Scientist: The target is a Mog1p/PsbP-like protein from Trichomeriaceae.

Target sequence: MALQFERRNLYGGAITVDFPTDVIDTSGLREVPDHQEVFLRQSTLTSIIFEINQFQTPADVLSNNVEVSDLDGASDNTPSPRIPVADAAAASHHLKDTIPPEDRISDAGIETTAIKLSRASISNFPAYLSTATIIEPEIDRSAKSALPLSWQAQPVQKENETKTQQLLVRLGEYGTDLCVRINIPMKEFSGNQSEAALTELAVADNIMQKIMETLSVEDFSLFAGGE

Starting nanobody, numbered sequentially along the chain: EVQLVESGGGLVQPGGSLRLSCAASGFFNPLGLIAWFRQAPGKEREGVSGIFLLSGATYYADSVKGRFTISSDNAKNTVYLQMNSLRPEDTAVYYCARGEPTEDLTLDLEDFDYWGKGTLVTVSS

Structure prediction before any mutation:
């Protein structure tokens, strides 16, 4: 039952991390963009994705239509640790960029918190953890949408949720936003409070903690002026 | 340094409610496991409830399931324990503790590195 971790080389060894052994590596076995490494857990639908993205500048944030509500802590109105607006916007941009147009972010919004990575090669770069719940419409209800409005106003349909965790490392001097995302589809569990669901959420936190402790850049030329 | 400060303890009659708060200060990693433990006079310290801060996963000791609810407000670096339907056997000093995330839903004392000073809860008529 205990997770097993081992050091894994990513991007030809330019990035290393301690990583669960119970995953299927899909990045080297198919036509995947060179900027991604994609893993699937063997026992669940949980995915873990590493992405090398272009650094998002303040101008990029404006052109990408990031909403102010996402930047001002859509999850609450209480004080939080200060995060530069551009960095919060970059985190939101990268997370939203993965969401299909038919899906939405829950009313809790995107929560972003500053963190510090442990390995010396990257510990001095700004880094952030973001969380969100992505809501996927489960069913095309076109036939049901023809129902009287009074009836439709009452039903609360079960919607598929995916819990998403995102690590962002701002490698600005290398023009790069390094992202790690864990996606936990909840539909495979009998309820969000089932023991299996809660265990998978705990597993995801454990994996992200290990990533934060061990993620290291071994060769910064990985980011040198990509084509 | 991480510091954990509990508040909200006090005297309450059986069947009453209290809300405990655990405020974290200093360098606080938002990815962690926060738990409440309690120690009644002459007893060993025992786990009550825990929450994984990033994912929000929670768990409860059987003795408190359905009566206690743990929650977090990560923007305030604060974890709450809502205690309802209190019983005399809930009388104890309640401690907030922080440790690293684990892969299971257990509360073992040795997994927690930081501890608050505790807050006293007394349930008596």
């Amino acid at each position: 039952m205990a997770l097993q971790f081992e050091r894994r080389n990513l991007y030809g060894g330019a990035i290393t991390v301690d990583f669960p052994t119970d995953v299927i590596d899909t990045s080297g076995l198919r036509e995947v963009p060179d900027h991604q490494e994609v893993f699937l857990r063997q026992s669940t639908l949980t995915s873990i994705i590493f992405e090398i993205n272009q650094f998002q500048t303040p101008a990029d944030v404006l052109s990408n239509n990031v909403e102010v509500s996402d930047l001002d802590g859509a999850s609450d109105n209480t004080p939080s640790p200060r995060i530069p607006v551009a960095d919060a916007a970059a985190a939101s941009h990268h997370l939203k960029d993965t969401i299909p147009p038919e899906d939405r972010i829950s009313d809790a919004g995107i929560e972003t918190t500053a963190i510090k990575l442990s390995r010396a090669s990257i510990s001095n770069f700004p880094a952030y953890l973001s969380t969100a719940t992505i809501i996927e419409p489960e069913i095309d209800r076109s036939a049901k949408s023809a129902l009287p409005l009074s009836w439709q106003a009452q039903p609360v349909q079960k919607e598929n949720e995916t819990k998403t965790q995102q690590l962002l490392v701002r490698l600005g001097e290398y023009g790069t936003d390094l992202c790690v995302r864990i996606n936990i589809p909840m539909k495979e569990f009998s309820g969000n409070q089932s023991e299996a669901a809660l265990t998978e959420l705990a597993v995801a936190d454990n994996i992200m903690q290990k990533i934060m402790e061990t993620l290291s850049v071994e060769d910064f030329s990985l980011f040198a002026g990509g084509e | 340094e991480v510091q954990l400060v509990e508040s909200g303890g006090g005297l309450v009659q059986p069947g009453g409610s209290l809300r405990l708060s655990c405020a974290a200060s200093g360098f606080f990693n938002p990815l962690g496991l926060i738990a409440w433990f309690r120690q009644a006079p002459g007893k060993e310290r025992e786990g009550v409830s825990g929450i994984f801060l990033l994912s929000g996963a929670t768990y409860y000791a059987d003795s408190v399931k359905g009566r206690f609810t743990i929650s977090s407000d990560n923007a305030k670096n604060t974890v709450y324990l809502q205690m309802n339907s209190l019983r005399p056997e809930d009388t104890a000093v309640y401690y907030c503790a922080r440790g690293e995330p684990t892969e299971d839903l257990t509360l073992d004392l040795e997994d927690f590195d930081y501890w608050g000073k505790g807050t006293l809860v007394t349930v008596s008529s």

All structures and outcomes here come from computation, with nothing measured.

Would the binder be predicted to bind better or worse after P30E and D104E?

Colleague: Better, so both are carried forward. In CDR1, P30 lies against the target's T113 and I115, whereas E30 has no lasting contact. Position 104 in CDR3 has none before or after. The binder's F27 now reaches the target's I115, and F28 reaches T113 and L129, while its L31 leaves D205, M208 and Q209. Removing the rigid proline may let CDR1 present its aromatic rings, but neither mutation is tested alone.

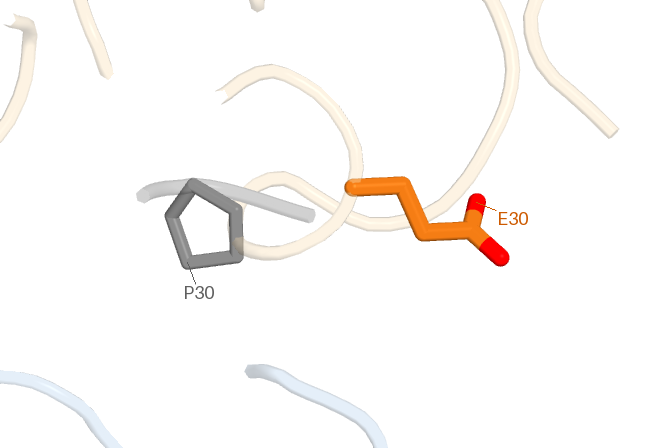
P30E with the old binder laid onto the new pose, the old side chain gray and the new orange; target residues, blue in close-ups, are too distant to appear. Only one of the repeated predictions is pictured each time, with dashes for its possible hydrogen bonds; the text goes by what most predictions agree on, which may be fewer bonds.

Scientist: What do N29A and L53I do to the modelled strength of the complex?

Colleague: They weaken it greatly. The binder's N29 rests against the target's I115 and M212 and forms hydrogen bonds with the K116 backbone and, through its own backbone, Q209. Alanine only grazes T113 and I115. In CDR2, I53 loses the backbone hydrogen bond that L53 makes to the target's D205, and the binder's F28 slips off T113 and L129. Losing these polar anchors plausibly loosens both loops.

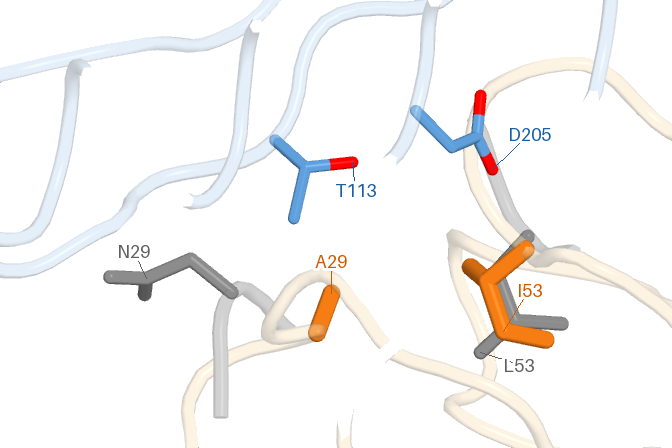
N29A and L53I, with the old binder laid onto the new pose, beside target T113 and D205.

Scientist: Do the predictions say N29L, F52H and L54Y favour or disfavour binding?

Colleague: They strongly disfavour it, and the binder cannot be placed reliably. Leucine lacks the hydrogen-bonding amide of N29. Histidine puts a smaller, polar ring where F52 meets the target's A202 and D205, and tyrosine adds bulk and a hydroxyl where L54 meets L129, Q165, D205 and M208. Any of the three could be responsible.

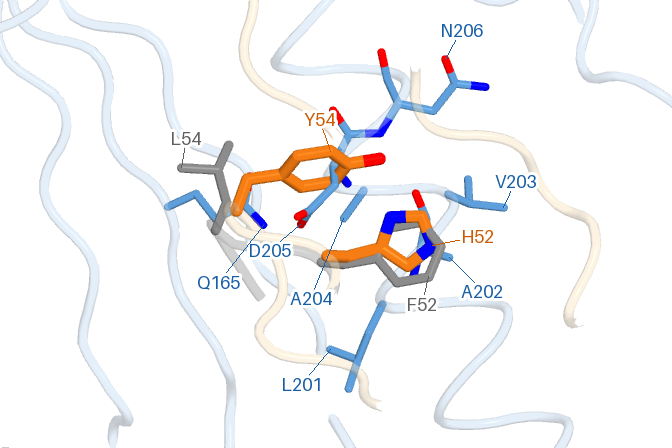
L54Y and F52H near target Q165, A202 and D205.

Scientist: Is a design with A57P, E103L and L105F expected to outperform the running best?

Colleague: No, it underperforms badly, with no trustworthy pose. In the running best, A57 touches the target's L201, L105 touches L198, and E103 hydrogen-bonds to the backbone of A2 and L3. A leucine side chain cannot make those bonds, proline may strain CDR2, and phenylalanine may be too bulky, but their effects cannot be separated.

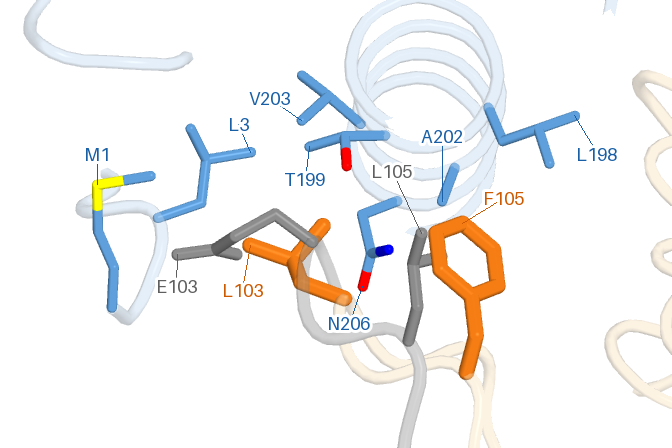
E103L and L105F near target L3, L198 and T199.

Scientist: Does the F28L and F52V design retain less predicted affinity than the running best?

Colleague: Yes, far less, and its placement is uncertain. The binder's F28 covers the target's T113, I115 and L129, while F52 lies on a helix at A202 and D205. Both replacements are hydrophobic but smaller, which suggests that at least one site needs the broad face of a ring.

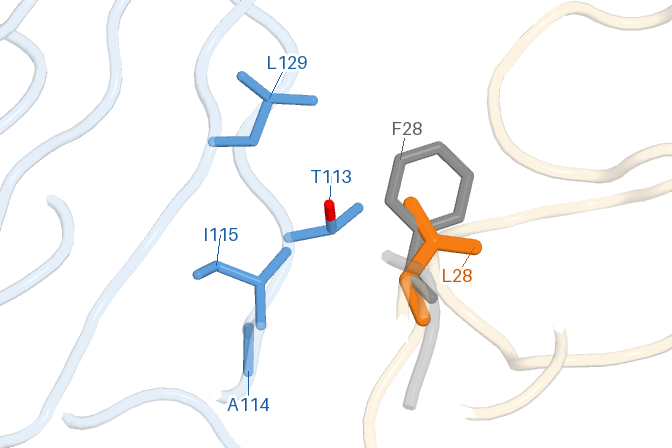
F28L beside target T113, I115 and L129.

Scientist: Would modelled binding be better or worse after T102Y?

Colleague: Much worse, apparently. T102 in CDR3 only brushes the target's A202 and N206, yet with tyrosine no dependable pose emerges. Such light contacts don't explain the loss. Perhaps the ring has no room, or threonine helps shape the loop.

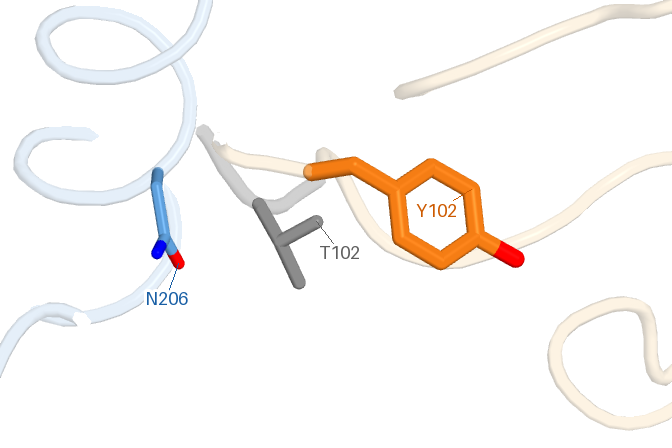
T102Y beside target N206.

Scientist: What is L105I predicted to do to the strength of the complex?

Colleague: It weakens it. Both side chains touch the target's L198, so the contacts don't show why. Isoleucine branches closer to the backbone, which may suit this part of CDR3 less well despite its equal size.

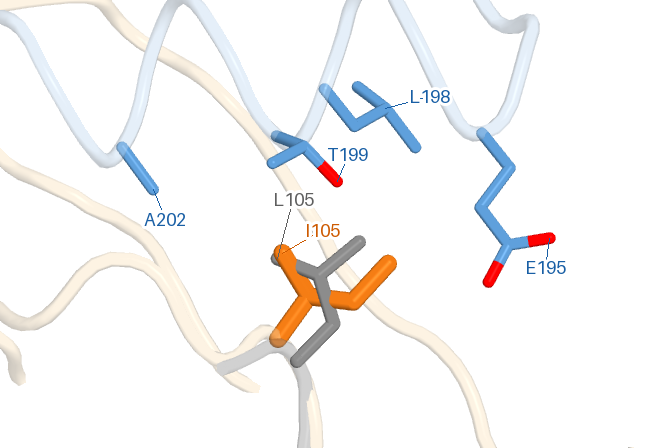
L105I near target L198, T199 and A202.

Scientist: Are F52R, T102I and E103I expected to favour or disfavour binding?

Colleague: They disfavour it heavily, leaving no reliable pose. Arginine replaces the binder's ring over the target's A202 and D205, and any attraction to that aspartate is not enough to rescue the design. The isoleucines remove the hydroxyl of T102 and the carboxylate with which E103 holds the target's N-terminal backbone. The blame could lie with any of them.

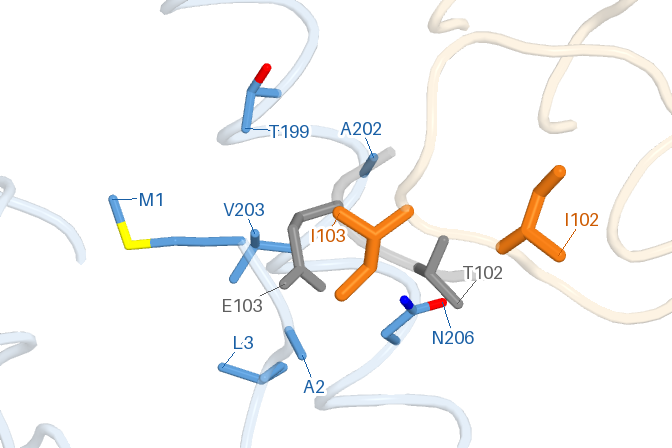
E103I and T102I near target A2, L3 and N206.

Scientist: Does the design with E103K and L105I outperform the running best in predicted binding?

Colleague: No, it falls far short and has no convincing placement. L105I, next to the target's L198, is already unfavourable alone, but the larger loss suggests lysine adds to the damage. Unlike glutamate, it cannot accept hydrogen bonds from the backbone at the target's A2 and L3.

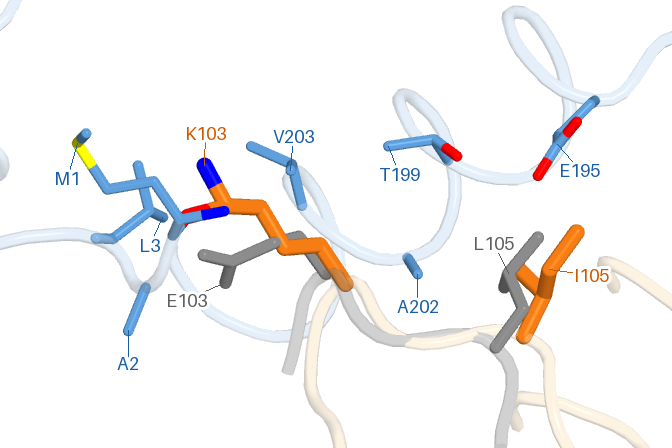
E103K and L105I near target A2, L3 and T199.

Scientist: Does the L54F design retain less computed affinity than the running best?

Colleague: No, it holds more and becomes the running best. This CDR2 residue keeps its contacts with the target's L129, D205 and M208, and its backbone hydrogen bond to D205. It gives up Q165 but reaches Q209 and M212. The ring probably fills this largely hydrophobic site between strand and helix more fully. The earlier tyrosine came with other mutations, so it says little about rings here.

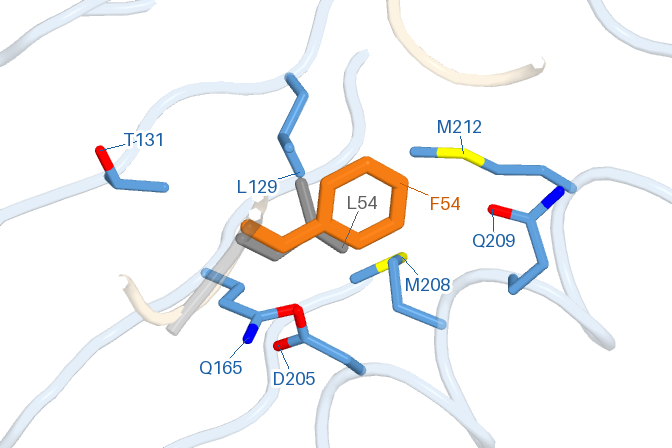
L54F among target L129, D205, M208, Q209 and M212.

Scientist: Would you expect better or worse binding after F52Y, T58F and E103S?

Colleague: Better, by the prediction, and all three join the running best. Y52 keeps a ring on the target's A202 and D205. F58 settles against Q193 and L198, which threonine hardly reaches. S103 gives up the target's A2 but keeps a hydrogen bond to the L3 backbone, so a negative charge seems unnecessary there. The binder's A57 gains L198 and A202, and its P101 backbone bonds to N206, although L53 loses its bond to D205. Broader coverage of the helix may explain the gain, but no single mutation can take the credit.

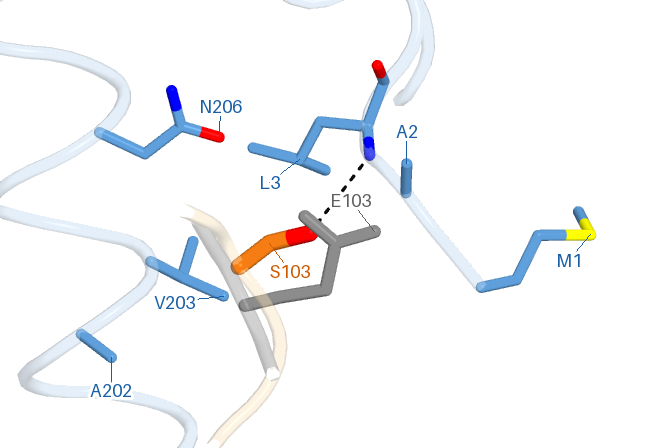
E103S beside target M1, A2 and L3.

Scientist: What do F54S and R98N do to the predicted strength of the complex?

Colleague: They weaken it severely, and no pose is credible. Serine is too small to replace the F54 ring across the target's L129, M208 and M212. R98 in CDR3 only skims the target's Q209, so the lost ring is the likelier cause, though the arginine could be supporting the loop.

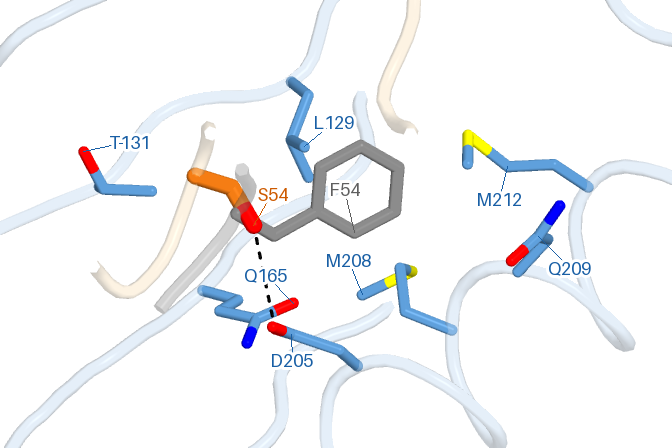
F54S near target L129, M208 and M212.

Scientist: Do G32Y, T102L and L105I favour or disfavour modelled binding?

Colleague: They disfavour it by a wide margin. The binder's G32 is just within reach of the target's Q209, and tyrosine finds no stable partner. L102, like threonine, only grazes A202 and N206, while I105 sits more loosely on L198 and T199 than leucine. The binder's F27, F28 and F54 also lose the target's I115, L129 and Q209, respectively. This hints at a wider shift of the loops, with no one cause isolated.

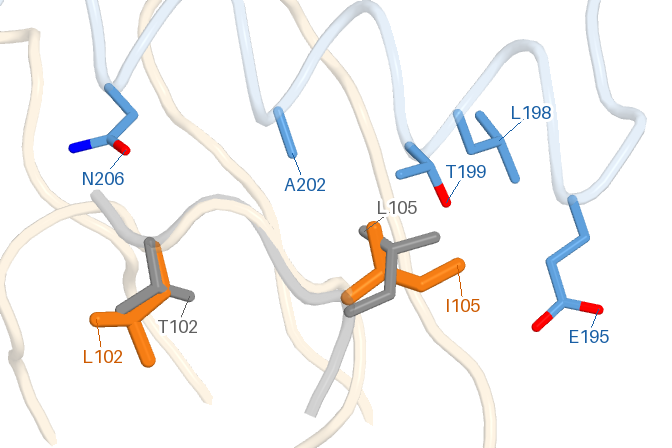
L105I and T102L near target L198, T199, A202 and N206.

Scientist: Is the N29E and S103M design predicted to outperform the running best?

Colleague: No, it does far worse. E29 keeps the hydrogen bonds to the target's K116 and Q209 but loses M212. M103 touches the target's M1, A2, L3 and V203, yet lacks serine's hydrogen bond to L3. The binder's F27 also leaves I115, and F28 leaves L129. The added hydrophobic contact apparently cannot make up for these losses.

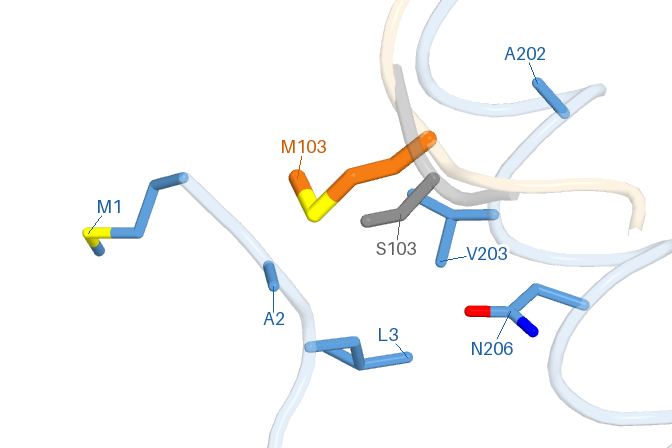
S103M near target M1, A2, L3 and V203.

Scientist: Which design is best overall?

Colleague: The one carrying P30E, L54F, F52Y, T58F, E103S and D104E. It is predicted to bind far better than the start, with a confidently modelled interface.

Its sequence is: EVQLVESGGGLVQPGGSLRLSCAASGFFNELGLIAWFRQAPGKEREGVSGIYLFSGAFYYADSVKGRFTISSDNAKNTVYLQMNSLRPEDTAVYYCARGEPTSELTLDLEDFDYWGKGTLVTVSS

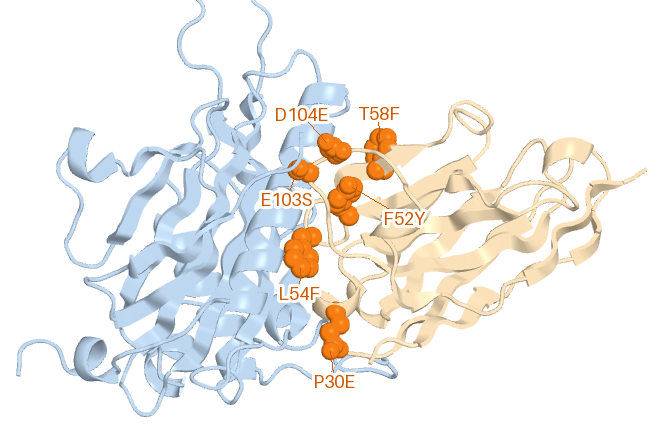
The final complex, with the target pale blue, the binder pale orange and the side chains that differ from the start as orange spheres.

Scientist: What does this target want from a binder?

Colleague: The predictions favour aromatic cover for its helix and neighbouring strands, held by hydrogen bonds. In CDR1, that means F27 and F28 around the target's I115, with N29 bonding to K116 and Q209. In CDR2, it means rings at 52 and 58 along the helix, S55 bonding to the target's L201 and D205, and phenylalanine at 54 against L129, M208 and M212, the one gain traced to a single mutation. In CDR3, they favour P101 against the helix, threonine at 102, a residue at 103 that bonds to the target's L3 backbone, such as serine or glutamate, and leucine at 105 against L198.

They argue against tyrosine at binder position 102 and isoleucine at 105, each unfavourable alone. More tentatively, since these changes come only in combinations, avoid replacing N29, shrinking the rings at 28, 52 or 54, or putting a hydrophobic or positive side chain at 103.